# Minibinder substitutions against a Bifidobacterium Raf-like protein

Target, the Raf-like protein from Bifidobacterium: MGKTVVGSISARFAELRRKLGVMQEFLVQCGGIGEDHRFFTEFTGRGDDISPSFHLLSIPEGTETLAIVLRDESHPIFGSMTHWLIWNLPVDPDIAANIAKGTRSGRGNARQGVAYGWHRYRGPKPPKGTTHRYVFTVYAVNGELDLGGMTTLRRLRKAMRGKVLGIGRVEGLFE

Starting binder: MELREVLAKSKAIREWLKEHFRELYRGYRRAAKRETDPEDKAELESEAEKYYRLLMEVLKEMAA

Predicted complex (target, then binder):
Amino acid sequence: MGKTVVGSISARFAELRRKLGVMQEFLVQCGGIGEDHRFFTEFTGRGDDISPSFHLLSIPEGTETLAIVLRDESHPIFGSMTHWLIWNLPVDPDIAANIAKGTRSGRGNARQGVAYGWHRYRGPKPPKGTTHRYVFTVYAVNGELDLGGMTTLRRLRKAMRGKVLGIGRVEGLFE
Amino acid sequence: MELREVLAKSKAIREWLKEHFRELYRGYRRAAKRETDPEDKAELESEAEKYYRLLMEVLKEMAA
Repeated sequence: MGKTVVGSISARFAELRRKLGVMQEFLVQCGGIGEDHRFFTEFTGRGDDISPSFHLLSIPEGTETLAIVLRDESHPIFGSMTHWLIWNLPVDPDIAANIAKGTRSGRGNARQGVAYGWHRYRGPKPPKGTTHRYVFTVYAVNGELDLGGMTTLRRLRKAMRGKVLGIGRVEGLFE
Repeated sequence: MELREVLAKSKAIREWLKEHFRELYRGYRRAAKRETDPEDKAELESEAEKYYRLLMEVLKEMAA
């Protein structure tokens, strides 16, 4: 039974995963969201509105860059709305808070796109008396993306097609 | 109407939508003025127009 049976089963399973395009999920911890799943005010439009830190666990092998998308998933008109786009971050398990505003963020070759945050992080600021749910999605990408200043979520997703090795998500509430 | 329904919920939501759409409109309008590529410029102008119309609807409902 030994090596040949075990190796054959493993190889078939790995090949099936590659054929189906199954992405690896990795864990994302966000320094801007507490254990109660709520944003600390510093990282919101009611405070300094700076980007939070992230700690990433089990980033896929072959990752060359990271991308982050923040979406408000409770938008009363559109259902959801993109707050922040950044891509070409250097691969590192730690992403420091307070990414600089601008198309070029000062984090290696990273660039920021066009969303509700225009070339910058834009944190939660829902209507008073309401609670919105916000989701960070971190993408592990197998190369740099050739994208310019007119990059929307749609264009970012198109450029990432076939290049994403894994994703991690973390959500927070704010009112 | 979904926009009108949302606007009816509270003063806080009306004020929020006003500021929200104003910021989106201004951002896209500013970007369109600076853009030199005709296709990108047209896309930015289309986004600005959308948010301008939404902003005008909010202001109209707030005045009523």

All structures and binding effects below were computed, and none was tested experimentally.

## 1. V6I, E23N, L44I, L54H

Introduced into the starting binder, these substitutions produced a predicted loss in binding. Ile6, Ile44 and His54 kept their predecessors' contacts, but Asn23 gave up a salt bridge to target Arg122 and a hydrogen bond to target Tyr116. Binder His20 also lost its hydrogen bond to Tyr116. These polar losses may have contributed, though no substitution was tested alone.

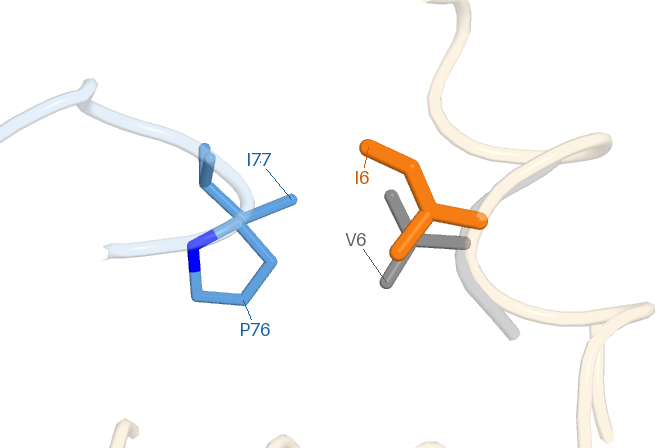
V6I beside target Pro76 and Ile77, with the old side chain gray, the new one orange and target residues blue. The close-ups each come from a single predicted structure, whose polar contacts are dashed; only those that persist from model to model count as bonds in the text.

## 2. A12W, W16I

The mutant bearing A12W and W16I was predicted to underperform the parent by far, and could not be placed reliably on the target. Binder Trp16 had lain against target Pro76, Pro126, Pro127 and His132 and hydrogen-bonded to the Lys125 backbone. Isoleucine offers neither the broad ring nor the donor, though the added bulk at 12 could also have interfered.

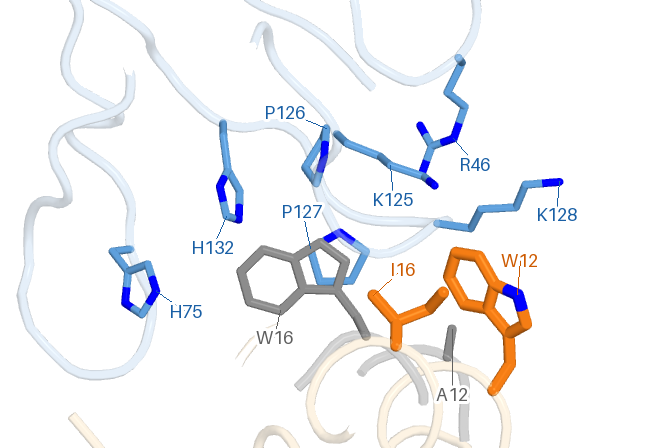
W16I and A12W near target Lys125, Pro126, Pro127, Lys128 and His132.

## 3. W16I, L24E, G27I, Y28G

This mutant was expected to bind far less tightly than the parent, again with no dependable bound structure. Besides removing Trp16, it put a charge where binder Leu24 had covered target Met81 and Tyr116, and deleted the Tyr28 ring from beside target Trp118. Recurrence cast suspicion on W16I without isolating it.

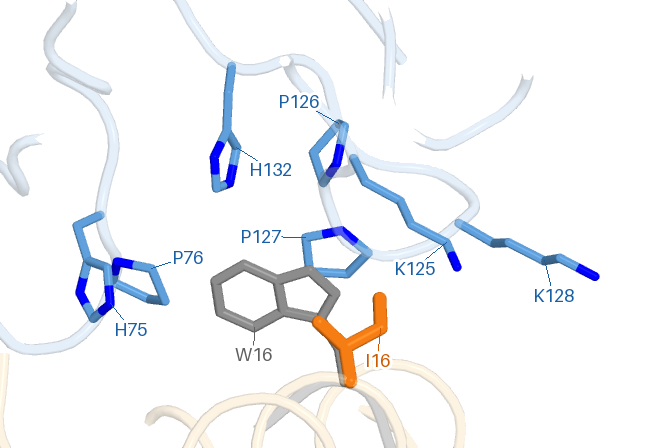
W16I near target Pro76, Pro126, Pro127 and His132, with the mutant overlaid on the parent's pose.

## 4. I13W, A31T, E43I, L54Q

With these substitutions, predicted binding stayed about where it was. Binder Trp13 reached beyond target Pro127 to Pro76 and Thr130. Meanwhile, Ile43 gave up the salt bridge to target Arg155, Thr31 only grazed Trp118, and Gln54 left Phe78. Gains and losses may have cancelled.

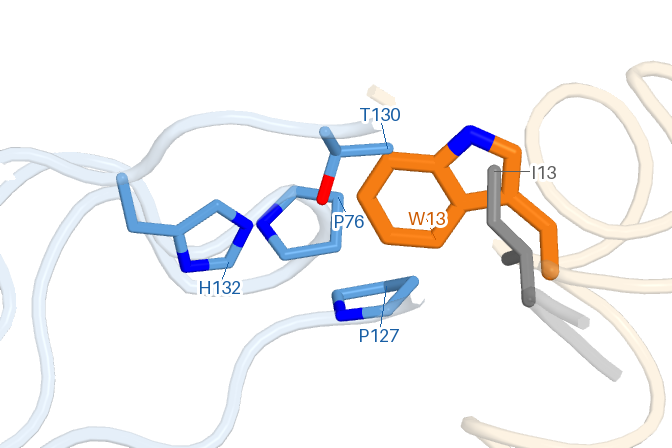
I13W among target Pro76, Pro127, Thr130 and His132.

## 5. E23D, A31V, D40Y, L54H

These substitutions were expected to improve binding, and the mutant became the parent. Binder Tyr40 traded a salt bridge for packing against target Arg155, whose flat guanidinium group and aliphatic stem can accommodate a ring. Val31 touched target Met150 as well as Trp118, Asp23 preserved the Arg122 salt bridge, and His54 stayed on Phe78. The added packing plausibly helped, but the credit belonged to the set.

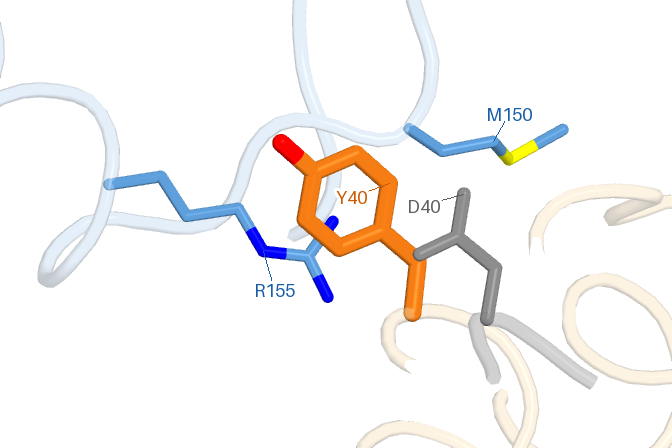
D40Y beside target Met150 and Arg155.

## 6. Y28T, V31A, R34E, Y51G

Introduced into the new parent, these substitutions produced a large predicted loss in binding. Binder Thr28 still touched target Trp118 but no longer Val114. Ala31 lost target Trp118 and Met150, Glu34 lost Met150, and Gly51 lost Phe78. Uncovering so much hydrophobic surface at once was the likely cost.

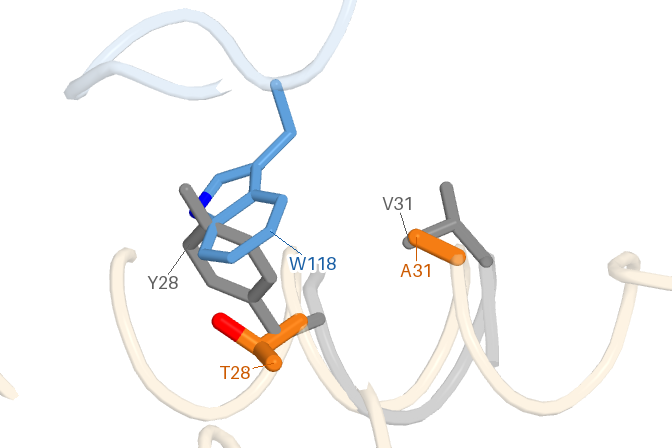
V31A and Y28T near target Trp118, with the parent overlaid on the mutant's pose.

## 7. M1F, V6Q, R30I, Y40L

The binder bearing these substitutions was predicted to perform like the parent. Its Leu40 packed against target Arg155 and Met150, suggesting that an aromatic ring was optional there. Gln6 maintained contact with target Pro76 and Ile77, while binder positions 1 and 30 had little contact to lose.

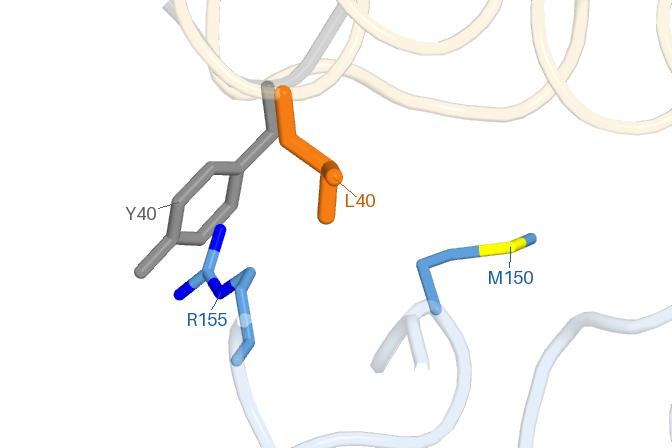
Y40L beside target Met150 and Arg155.

## 8. R34L, L44F

This mutant was expected to bind more tightly than the parent and replaced it. Binder Leu44 had only skimmed target Val114 and Thr152, whereas Phe44 rested against both and against Met150. Leu34 kept arginine's contact with Met150 without the charge. Together they probably covered this largely nonpolar patch better.

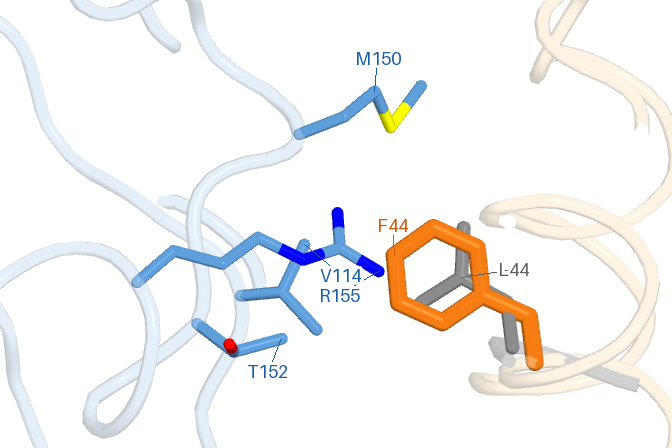
L44F among target Val114, Met150, Thr152 and Arg155.

## 9. E2N, I13K, H20L, Y28M

With these substitutions, predicted binding became much worse. Binder Leu20 still lay against target Met81 and Tyr116 but could not reproduce histidine's hydrogen bonds to His75 and Tyr116. Met28 lost target Val114 and Lys13 lost Thr130, while Asn2 remained peripheral. The damage may have been cumulative.

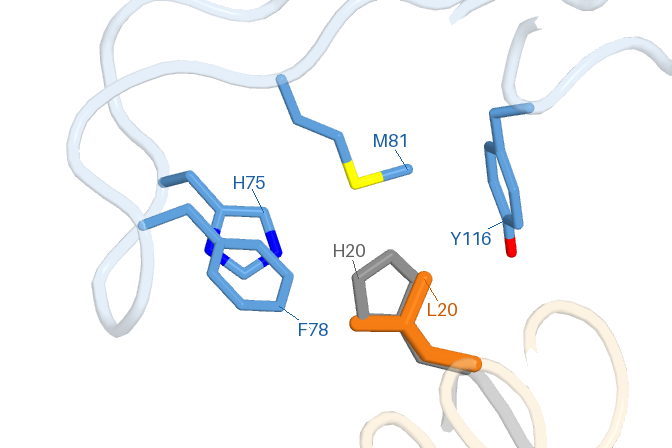
H20L among target His75, Phe78, Met81 and Tyr116.

## 10. E2K, A12D, G27M, Y40Q

These substitutions were expected to leave binding essentially as it was. Binder Gln40 added a hydrogen bond to its packing on target Arg155, and Asp12 touched target Lys128. Met27 settled against target Trp118 as binder Tyr28 lost that contact, so some of the new packing may simply have replaced old.

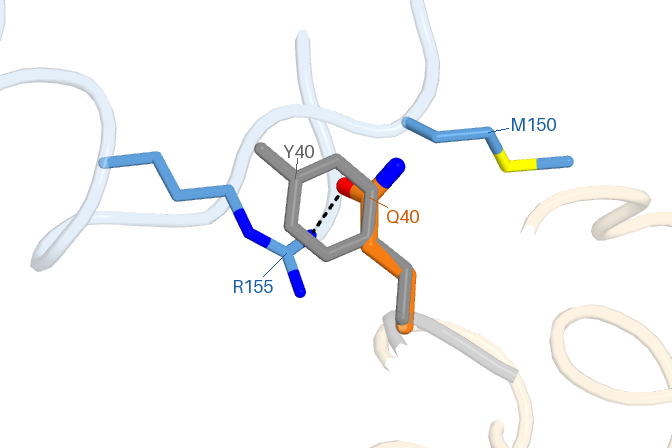
Y40Q beside target Met150 and Arg155.

## 11. H20L, G27I

Introduced into the parent, this pair produced a predicted loss in binding. Binder Leu20 retained packing on target His75, Met81 and Tyr116 but lost both hydrogen bonds, suggesting that histidine's polar ring mattered. Ile27 could also have contributed: it met target Tyr116 and Trp118, while binder Tyr28 lost Trp118 and Phe44 lost Val114.

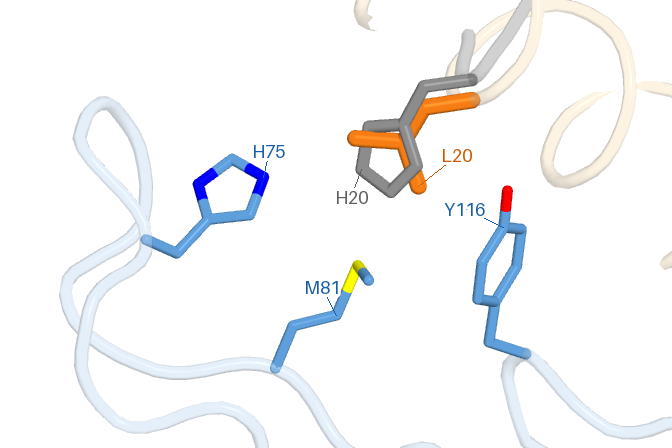
H20L beside target His75, Met81 and Tyr116.

## 12. M1R, I13M, L24S, Y40H

The mutant bearing these substitutions performed like the parent in the predictions. Binder Ser24 relinquished leucine's packing on target Met81 and Tyr116. Met13 exchanged target Thr130 for Pro76, and His40 both touched and hydrogen-bonded to Arg155. Either these compensated or Leu24 mattered less than its contacts implied.

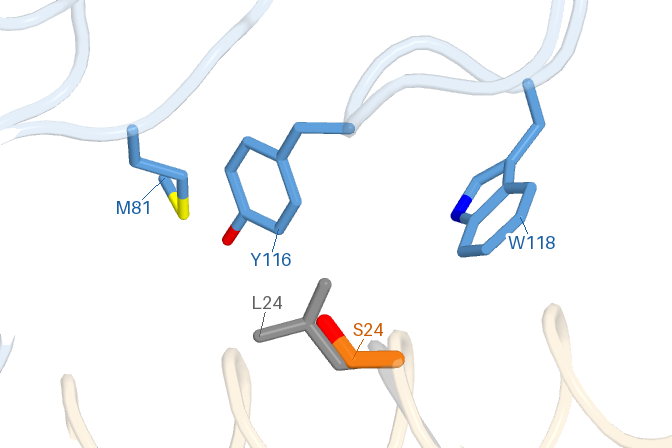
L24S near target Met81, Tyr116 and Trp118.

## 13. D23V, L24I

This mutant was expected to bind about as well as the parent. Binder Val23 replaced the salt bridge to target Arg122 with packing, stayed against Tyr116, and hydrogen-bonded to Trp118 through the backbone. Ile24 kept leucine's partners. The charge at 23 therefore appeared dispensable in this parent.

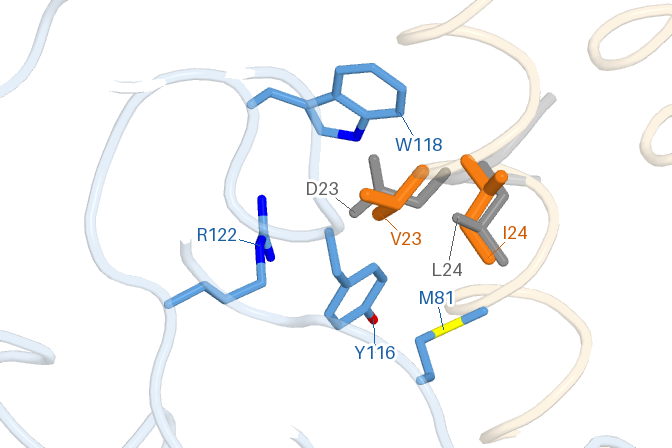
D23V and L24I among target Met81, Tyr116, Trp118 and Arg122.

## 14. I13T, D23N

With this pair, predicted binding held roughly steady. Binder Asn23 hydrogen-bonded to target Trp118, Arg122 and the Tyr116 backbone, perhaps making up for the salt bridge. Asparagine had made little contact here in mutant 1, so its fit seemed to depend on context. The smaller Thr13 only brushed target Pro127.

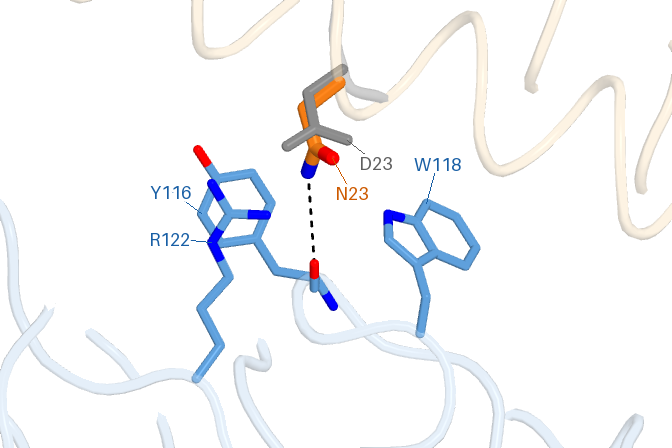
D23N beside target Tyr116, Trp118 and Arg122.

## 15. M1R, W16Y, Y25H, E35A

These substitutions were expected to leave binding largely unchanged. Binder Tyr16 lost target His132 and the Lys125 hydrogen bond but still covered Pro76, Pro126 and Pro127. Prolines pack well against aromatic faces, which could explain why tyrosine fared better than isoleucine had. Ala35 loosened contact with target Met150, and positions 1 and 25 made no stable contact.

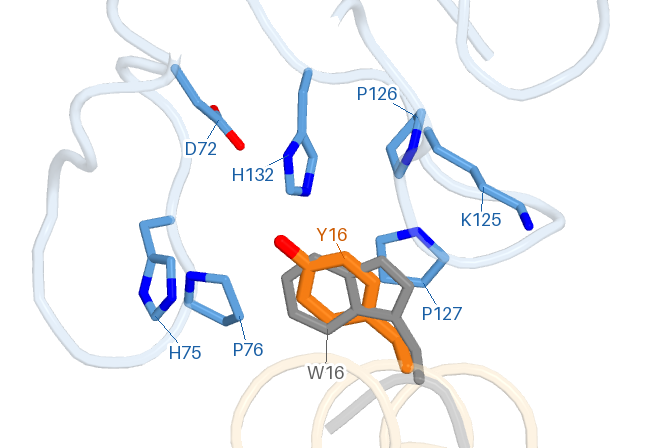
W16Y near target Pro76, Lys125, Pro126, Pro127 and His132.

## 16. L3I, I13F, F21W, Y28S

Introduced into the parent, these substitutions produced a large predicted loss in binding. Binder Phe13 gained target Pro76 and Trp21 gained Ile77, but Ile3 and Val6 lost their contacts on that loop, and Trp16 lost target His132. The larger rings may have crowded the binder's first helix. Ser28 also gave up packing on target Val114 and Trp118.

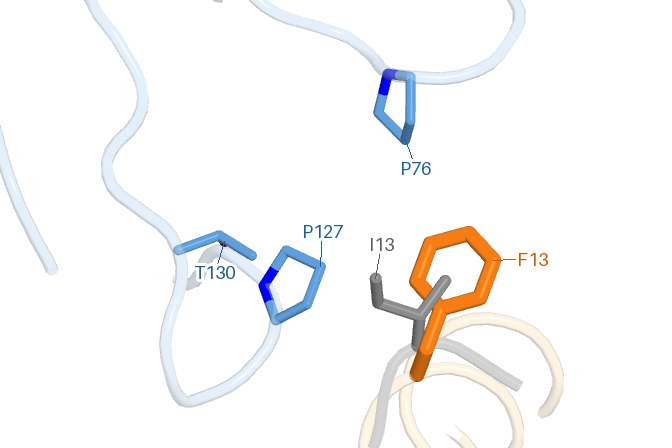
I13F near target Pro76, Pro127 and Thr130.

## Final design

Mutant 8 was the best overall. It carried E23D, A31V, R34L, D40Y, L44F and L54H, had a confidently modeled interface, and was predicted to bind far better than the starting binder.

Final binder: MELREVLAKSKAIREWLKEHFRDLYRGYRRVAKLETDPEYKAEFESEAEKYYRHLMEVLKEMAA

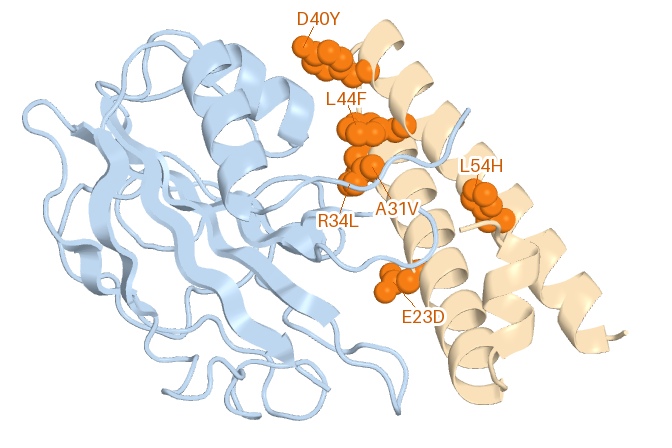
The final complex, with the target pale blue, the binder pale orange and side chains that differ from the start as orange spheres.

## What the target wants from a binder

The predictions favored an aromatic ring at binder position 16 against target Pro76, Pro126 and Pro127, histidine at 20 to hydrogen-bond with target His75 and Tyr116, and tyrosine at 28 beside target Val114 and Trp118. They also favored hydrophobic cover around target Met150, supplied by binder Val31, Leu34 and Phe44. Binder Leu3 and Val6 covered target Ile77, and Phe21, Tyr51 and His54 covered target Phe78, though their separate contributions were unresolved.

Binder position 23 accepted Asp, Asn or Val beside target Arg122, and position 40 accepted Tyr, Leu, Gln or His against target Arg155. Neither appeared to need a salt bridge.

The predictions argued against isoleucine at 16, leucine at 20, and stripping several packing side chains at once. Every mutant that replaced Tyr28 also fared far worse. All substitutions were tested in combination, so these single-position preferences remained inferences.